The target is an acyltransferase from Micrococcales: MVDVGARIVVGADASLLIGDDTYIGKNATLSAFGTITIGSKVLLGENVSIHTEDHGPPNARLEYKIAPVAIGNQSWLGAGVVVTRGVAIGKNATIGANAVVTHDVPADAVAAGVPARIIRSAASDDGEAP

The starting design is a 79-residue minibinder: GSKTVEITKNQIGNLKEVKEIKDEVEKPEITVEYDEKKKVYIVNAVFTLKNGDIYQLRIKVDTKKEAMKAIKQILKDLQ

A model of the two together, with the target as the first chain:
Amino acid sequence: MVDVGARIVVGADASLLIGDDTYIGKNATLSAFGTITIGSKVLLGENVSIHTEDHGPPNARLEYKIAPVAIGNQSWLGAGVVVTRGVAIGKNATIGANAVVTHDVPADAVAAGVPARIIRSAASDDGEAP
Amino acid sequence: GSKTVEITKNQIGNLKEVKEIKDEVEKPEITVEYDEKKKVYIVNAVFTLKNGDIYQLRIKVDTKKEAMKAIKQILKDLQ
């Protein structure tokens, strides 16, 4: 599903791949100048933005830096989350509302804040035991 | 120049309009709107061509799920 106000831009040499049963929330932005891969059963909250691009250093501001973004299956990105270029979010991850994700988030982890930090990791939350 | 094409969900399965321009497209921009009067979602795809021309495809669908399918079809036809 894709909600009202969603905006998608795909560069000529990039791809946007979205798995089944994934929800693109109201007013979400997907900016794929590099490839964006979003898995299945992912929940993107309203006003989520995913960018594969950034401006260059101070001496070259008009140059783009591009790196792909991946979001694993069954992850939930809260409302207003920003994902920056080159980030991989693992499967079953939870990202708190209004977080700015600048580094990878492991599978099954919970991250929040600006910049986002891991507040619960898979090793501490493995529910395999009874 | 510019050109606008309107189609319905029954026409989505093979978007020849997208395939005809794919090699000329620099960058598609796709937005989703809701038309309150007609009670339909509109997938609006704006293609800027290498010569500066604008091609606009407006796809009317009944559900958010159908809107996603339309977006995926546009992206498939551009590859």
């Amino acid at each position: 599903m894709v909600d009202v106000g969603a905006r998608i831009v795909v560069g000529a040499d990039a791809s946007l791949l979205i798995g089944d049963d994934t929800y693109i929330g109201k007013n979400a932005t997907l900016s794929a100048f590099g490839t964006i891969t979003i898995g299945s059963k992912v929940l993107l909250g309203e006003n989520v933005s995913i960018h594969t691009e950034d401006h260059g250093p101070p001496n070259a501001r008009l140059e783009y830096k591009i790196a792909p973004v991946a979001i694993g299956n069954q992850s939930w990105l809260g409302a207003g989350v920003v994902v920056t270029r080159g980030v991989a979010i693992g499967k079953n991850a939870t990202i708190g509302a209004n977080a700015v994700v600048t580094h990878d988030v492991p599978a099954d982890a919970v991250a929040a804040g600006v910049p986002a930090r891991i507040i619960r990791s898979a090793a501490s939350d493995d529910g395999e035991a009874p | 120049g510019s050109k606008t094409v309107e189609i319905t969900k029954n026409q989505i399965g093979n978007l020849k309009e997208v395939k005809e321009i794919k090699d000329e497209v620099e960058k598609p921009e796709i937005t989703v709107e809701y038309d309150e009067k007609k009670k339909v979602y509109i997938v609006n795809a704006v293609f800027t061509l290498k010569n500066g021309d604008i091609y606009q495809l407006r796809i009317k669908v009944d559900t958010k799920k159908e809107a996603m399918k339309a977006i995926k079809q546009i992206l498939k036809d551009l590859q």

The site lies near the target's N-terminus. The binder's second strand runs along target residues Gly5 to Ala12, joined by backbone hydrogen bonds. Its second helix lies against the target's Met1 to Asp3 and the stretch from Leu16 to Ile24. All structures and outcomes here come from prediction, so real binding may differ.

Each step edits the template, the best design so far. Edited residues always belong to the binder, and the residues they touch belong to the target.

Q: We begin with N10D and E26L. Asn10 has no lasting target contact, while Glu26 shares a backbone hydrogen bond with target Ala12. How is the predicted favourability of binding affected?

A: It is essentially unaffected, and the template stays. Asp10 makes no lasting contact either, and Leu26 keeps the hydrogen bond, which needs only main-chain atoms.

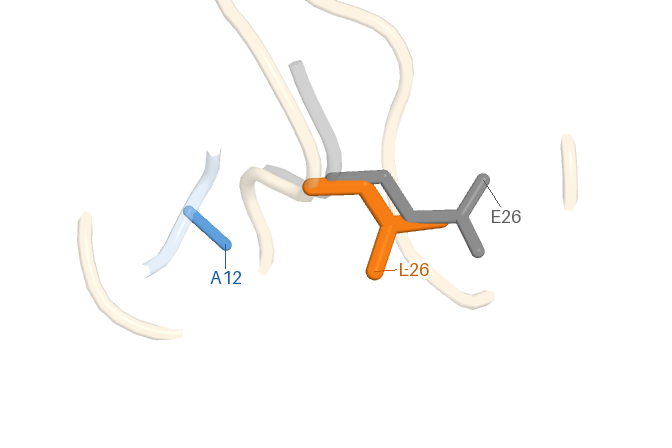
E26L beside target Ala12, with the old side chain gray, the new one orange and target residues blue. In every panel, a dashed line is a polar contact in that particular model; the text goes by what most predictions agree on, which may be fewer bonds.

Q: Take E26K, K27E and E33D. Glu26 bonds to Ala12, Lys27 rests on target Val9 and Phe33, and binder Glu33 just brushes Val4. Would this variant outcompete the template?

A: Plausibly not; they look evenly matched in the prediction. The new residues keep those contacts, though binder Val32 slips off Val4. Charge seems to matter little at 26 and 27.

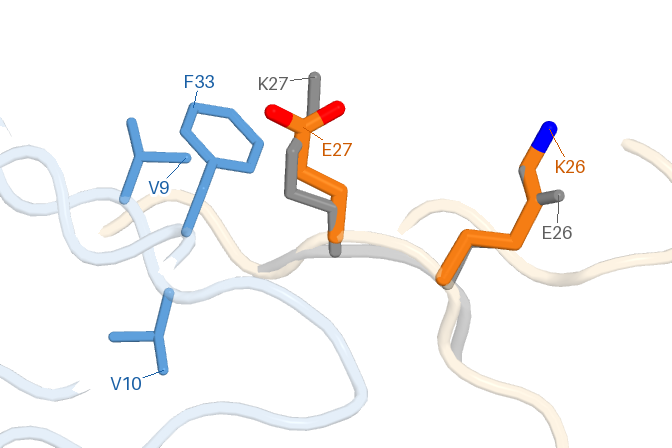
K27E and E26K with target Val9, Val10 and Phe33.

Q: E33Y comes with K72T. Glu33 grazes Val4, while Lys72 lies against Ile18, hydrogen-bonds to the Ile18 and Gly19 backbone, and forms a salt bridge with Asp20. Could these edits boost binding?

A: No, they likely reduce it. Tyr33 still only grazes Val4, Thr72 loses steady contact with the target, and binder Val32 comes off Asp3 and Val4. Short, uncharged threonine probably cannot replace lysine's reach and charge.

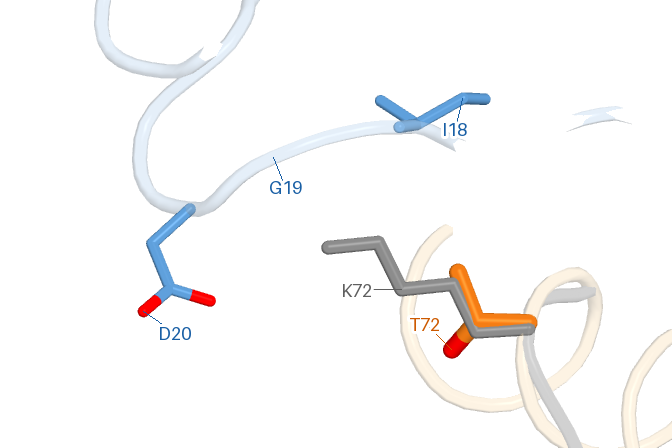
K72T with target Ile18, Gly19 and Asp20.

Q: Now V32I, Y41F and K64N. Val32 sits against Val2, Asp3 and Val4, with backbone bonds to Gly5 and Ala6, and Tyr41 touches Val4. Lys64 lies along Met1 to Asp3, bonding to Val2's backbone and pairing with Asp3's charge. Do these edits make the binder less effective?

A: Yes, it is predicted to be less effective. Ile32 and Phe41 preserve their contacts, but Asn64 gives up Asp3, and binder Glu26 loses its bond to Ala12. The missing salt bridge is a plausible cause, though it is not tested alone.

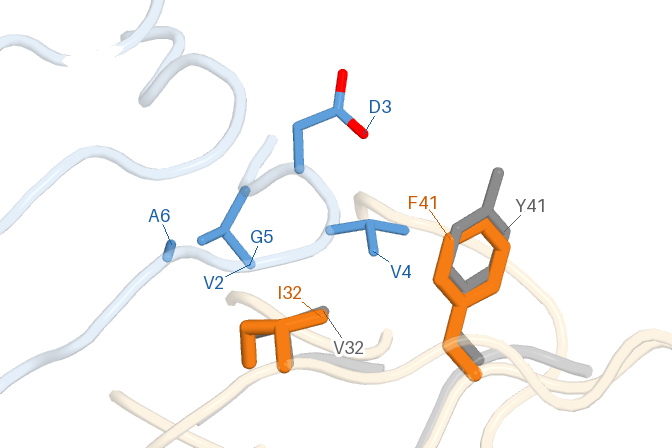
V32I and Y41F with target Val2 through Ala6.

Q: Consider Y41K and M68S. Tyr41 rests on Val4, and Met68 nestles among Met1, Val2, Ile18 and Ile24. Does the binder become less sticky toward the target?

A: Yes, less sticky in the model. Lys41 hardly reaches Val4, and Ser68 keeps only Met1. Both edits strip away hydrophobic contact, so either could be responsible.

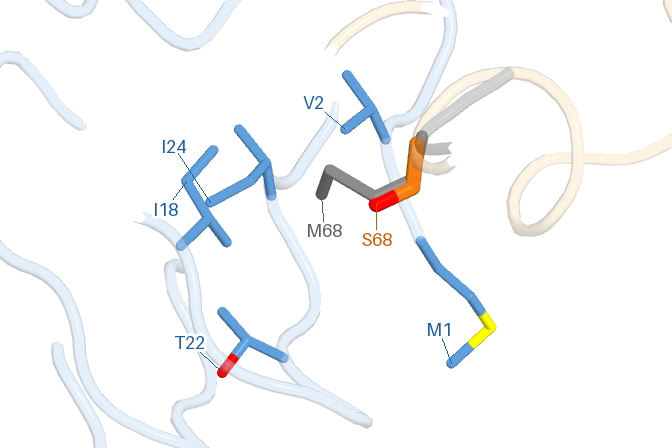
M68S with target Met1, Val2, Ile18, Thr22 and Ile24.

Q: E26M and K65R replace Glu26, with its backbone bond to Ala12, and Lys65, which skims Met1. What happens to the computed favourability of binding?

A: It stays about the same. Arg65 also skims Met1, and Met26 only brushes Val10 to Ala12. The bond to Ala12 is gone, suggesting that this end of the strand contributes little.

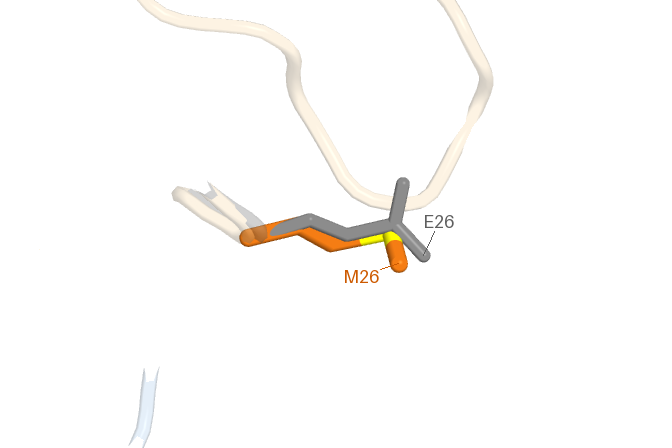
E26M, with no target residue close enough to be drawn.

Q: Here E26L joins I30W. Glu26 and Ile30 make backbone hydrogen bonds with Ala12 and Ile8, respectively. Would the variant beat the template for the target?

A: Plausibly not; the prediction is roughly a tie. Both bonds survive, and Trp30 adds packing against Ile8 and Val10. There seems to be room for a large ring, but the extra contact brings no clear gain.

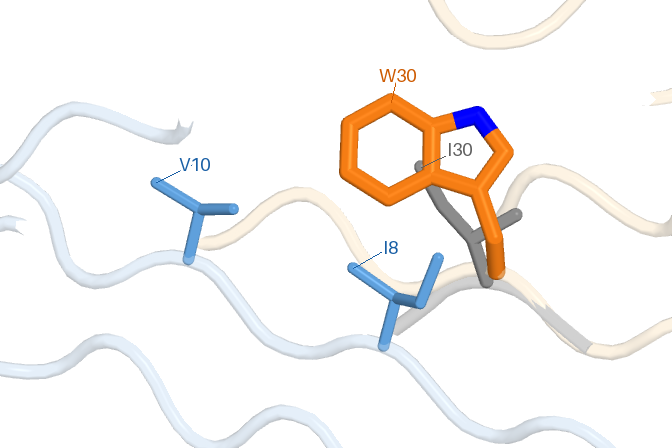
I30W with target Ile8 and Val10.

Q: The edits are K27A, K64R and K72Y. Lys27 touches Val9 and Phe33, Lys64 holds Met1 to Asp3, and Lys72 engages Ile18, Gly19 and Asp20. Could they strengthen binding?

A: No, binding is expected to weaken. Arg64 reproduces lysine's contacts, including the salt bridge. Ala27 barely reaches the target, however, and Tyr72 keeps Ile18 while losing Gly19 and Asp20. As with threonine, the missing charge at 72 may hurt, as may the lost packing at 27.

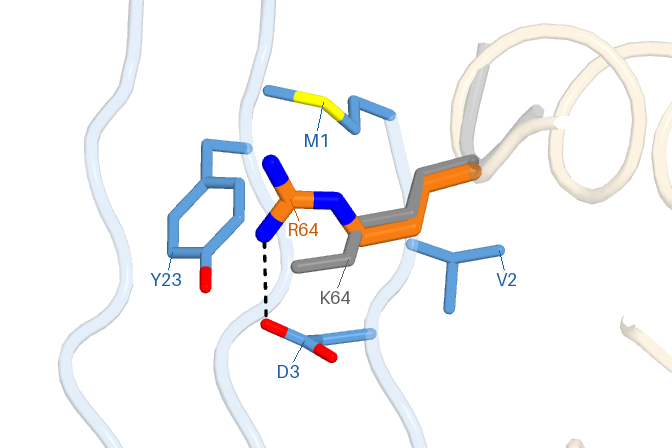
K64R with target Met1, Val2, Asp3 and Tyr23.

Q: With E26Q and M68I, we change Glu26, bonded to Ala12, and Met68, tucked against Met1, Val2, Ile18 and Ile24. Is the binder rendered less effective?

A: Yes, according to the prediction. Gln26 drops the Ala12 bond, a loss that Met26 tolerated. That points toward Ile68, which keeps Met1 and Val2 but misses Ile18 and Ile24. Being hydrophobic is apparently not enough, since branched isoleucine lacks methionine's flexible reach.

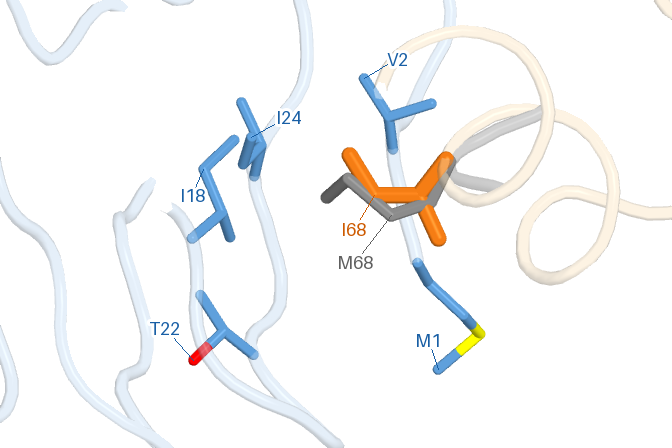
M68I with target Met1, Val2, Ile18, Thr22 and Ile24.

Q: E26L is paired with P28A. Glu26 bonds to Ala12, while Pro28 leans on Val10 and shares a backbone hydrogen bond with it. Does the binder lose stickiness?

A: No, it is predicted to be far stickier, and this variant becomes the template. Leu26 and Ala28 keep the backbone bonds. Packing actually shrinks: position 28 comes off Val10, binder Lys27 off Val9, and binder Val32 off Asp3 and Val4. The contacts therefore don't explain the gain.

E26L appeared earlier without benefit, making P28A the likelier cause. Proline has a constrained backbone and no amide hydrogen, so replacing it may let the strand pair more comfortably.

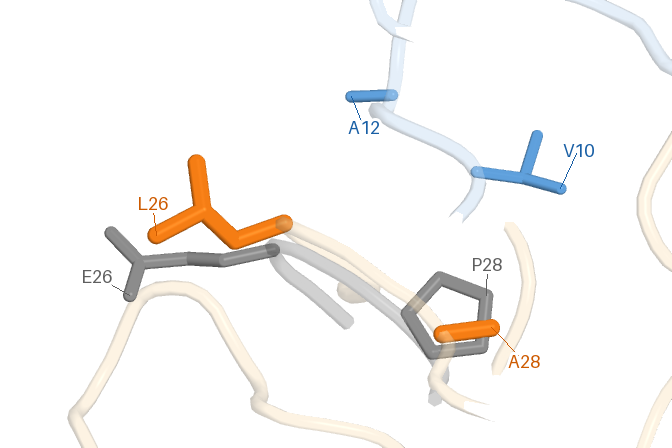
P28A and E26L with target Val10 and Ala12.

Q: On this template come A28L and K65L. Ala28 has its backbone bond to Val10, and Lys65 grazes Met1. How does the predicted favourability of binding respond?

A: It hardly moves, so Ala28 stays. Both leucines repeat the old contacts, and binder Lys27 regains Val9. This fits the idea that escaping proline matters more than being small.

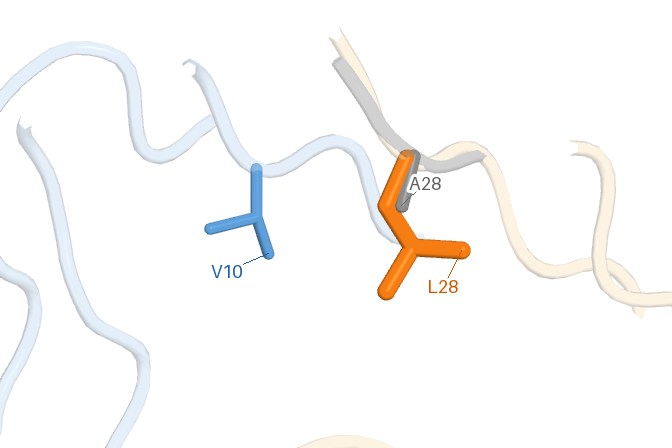
A28L with target Val10.

Q: Take E29K, M68H and I71V. Glu29 forms a salt bridge with Arg7 and touches Val9, Met68 spans Met1, Val2, Ile18 and Ile24, and Ile71 meets Val2 and Ile8. Would this variant outcompete the template?

A: No, it is predicted to lose by a wide margin. Lys29 puts a positive charge beside Arg7, His68 trades most of methionine's packing for bonds to the Met1 and Val2 backbone, and Val71 falls short of Ile8. Binder Val32 and Lys64 also lose Val2, despite some new strand packing on Val4 and Ile8. Repulsion and a looser hydrophobic cluster may both contribute.

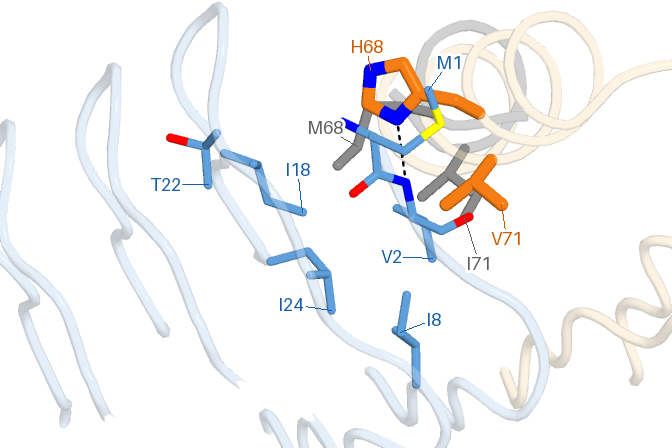
M68H and I71V with target Met1, Val2, Ile8, Ile18, Thr22 and Ile24.

Q: E29Q and T31V alter Glu29, which pairs with Arg7 and touches Val9, and Thr31, which rests on Arg7. Could they give binding a lift?

A: No, binding likely stays level. Gln29 keeps Val9 without the salt bridge, Val31 still rests on Arg7, and binder Val32 and Tyr34 pick up contact with Val4. The salt bridge looks dispensable, unless the other changes compensate.

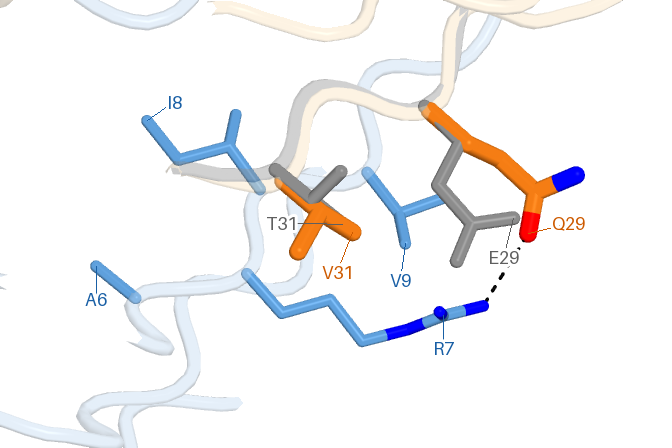
E29Q and T31V with target Ala6 through Val9.

Q: Now A28D, M68E and Q79Y. Ala28 bonds to Val10, Met68 sits among Met1, Val2, Ile18 and Ile24, and Gln79 brushes Ser15 and Leu17. Do the edits leave the binder less effective?

A: Yes, much less effective in the model. Asp28 keeps its bond, and Tyr79 gains Ser15 and a hydrogen bond to Ala14's backbone. Glu68 holds Met1 and Val2 but abandons Ile18 and Ile24. A charge in that greasy patch is probably costly, and aspartate, a poor strand former, may add to the damage.

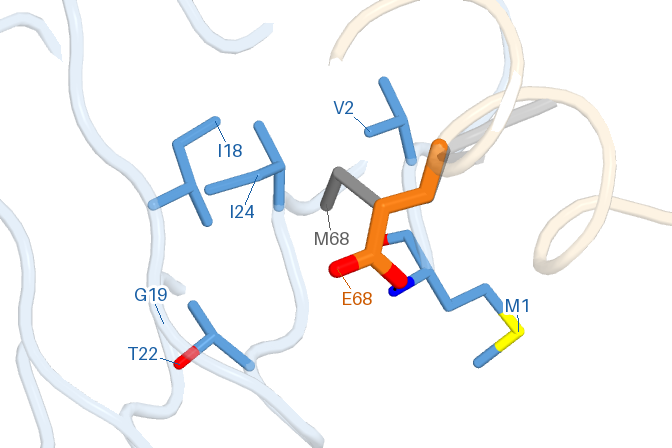
M68E with target Met1, Val2, Ile18, Gly19, Thr22 and Ile24.

Q: Consider I30K, Y34D and A67I. Ile30 shares a backbone bond with Ile8, while Tyr34 and Ala67 lightly touch Val4 and Val2, respectively. Does the binder become less sticky?

A: Yes, far less by prediction. The model cannot place this variant reliably, so there are no new contacts to interpret. Lys30 may bring charge into hydrophobic surroundings that accepted tryptophan, or the other edits may disturb the fold.

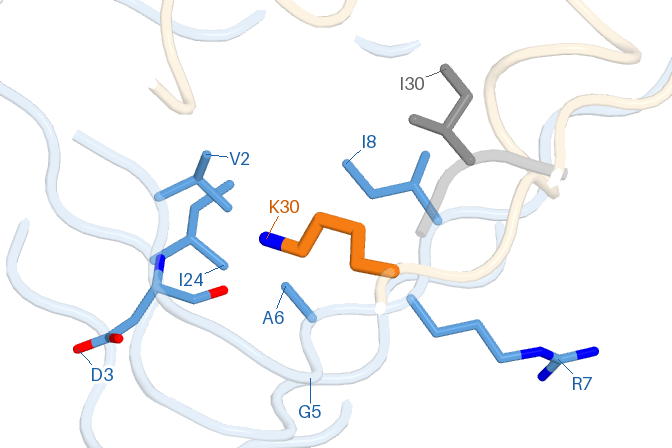
I30K overlaid on the template's pose, with target Val2, Asp3, Gly5 through Ile8, and Ile24.

Q: The edits are E17I, K27V and Q73R. Glu17 and Gln73 have no lasting target contact, and Lys27 now only skims Val10 and Gly11. How is the computed favourability of binding affected?

A: It goes up, and all three edits enter the template. Val27 settles against target Phe33, while Ile17 and Arg73 stay out of contact. Binder Val32 regains Asp3 and Val4, and Glu29 leaves Val9. Valine suits both a strand and an aromatic neighbour, making it a plausible contributor, though no variant isolates it.

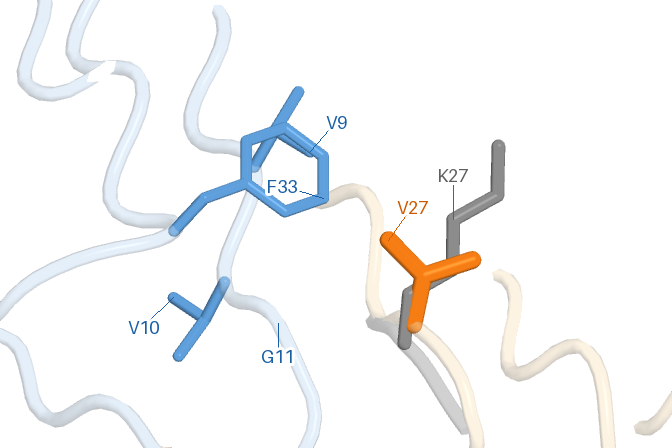
K27V with target Val9, Val10, Gly11 and Phe33.

Q: V32F comes with M68H. Val32 lies along Val2 to Ala6, and Met68 touches Met1, Val2, Ile18 and Ile24. Would this variant win the target from the template?

A: No, it would plausibly lose in the model. Phe32 retains valine's contacts, but His68 again misses Ile18 and Ile24, and binder Lys64 loses its Val2 contacts and its packing on Asp3. Losing methionine is the recurring suspect, though the larger ring at 32 could also crowd its neighbours.

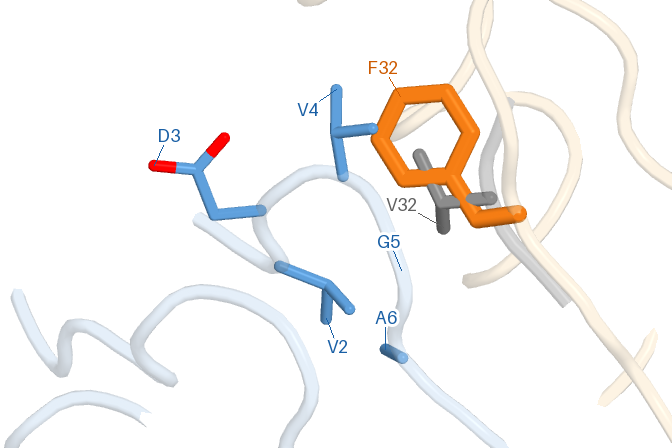
V32F with target Val2 through Ala6.

Q: Take V27Y, E29W and V32R. Val27 touches target Phe33, Glu29 lies against Arg7 in a salt bridge, and Val32 lines Val2 to Ala6. Could these edits boost binding?

A: No, they likely reduce it sharply. No trustworthy bound arrangement emerges, so the cause is uncertain. Every edit adds bulk to the pairing strand, and Arg32 would bring a charge close to the target's valines.

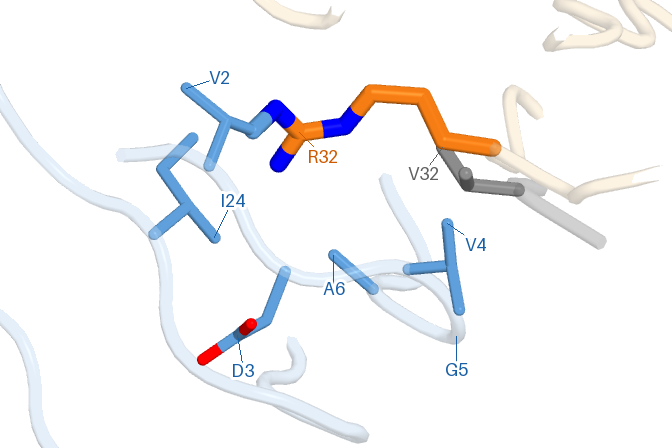
V32R with target Val2 through Ala6, and Ile24.

The best design carries E17I, E26L, K27V, P28A and Q73R. Its interface is confidently modelled, and it is predicted to bind far better than the starting design.

Its sequence is: GSKTVEITKNQIGNLKIVKEIKDEVLVAEITVEYDEKKKVYIVNAVFTLKNGDIYQLRIKVDTKKEAMKAIKRILKDLQ

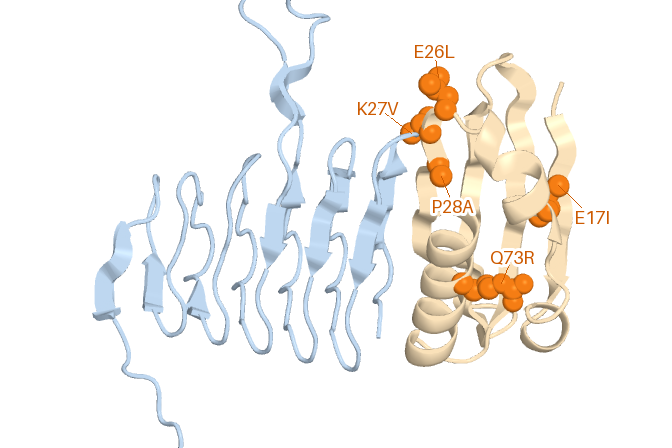
The final complex, with the target pale blue, the binder pale orange, and side chains that differ from the start as orange spheres.

For this target, the predictions favour a binder strand that pairs with the Gly5 to Ala12 backbone. Position 28 does well with alanine or leucine in place of proline. Valine at 27 suits target Phe33, and positions 30 and 32 appear to want hydrophobic residues, with Tyr41 covering target Val4 nearby. Positions 26 and 65 are permissive, and 29 can be acidic or neutral.

On the helix, the predictions favour methionine at 68, the only residue tried there that reaches target Ile18 and Ile24. Ile71 and Leu75 extend the hydrophobic face toward target Ile8 and Leu16. Long, positive side chains at 64 and 72 complement target Asp3 and Asp20.

Because the edits come in groups, the warnings are inferences. The predictions argue against short or polar residues at 68, charges at 30 or 32, a positive charge facing target Arg7, and giving up either of the helix's salt bridges.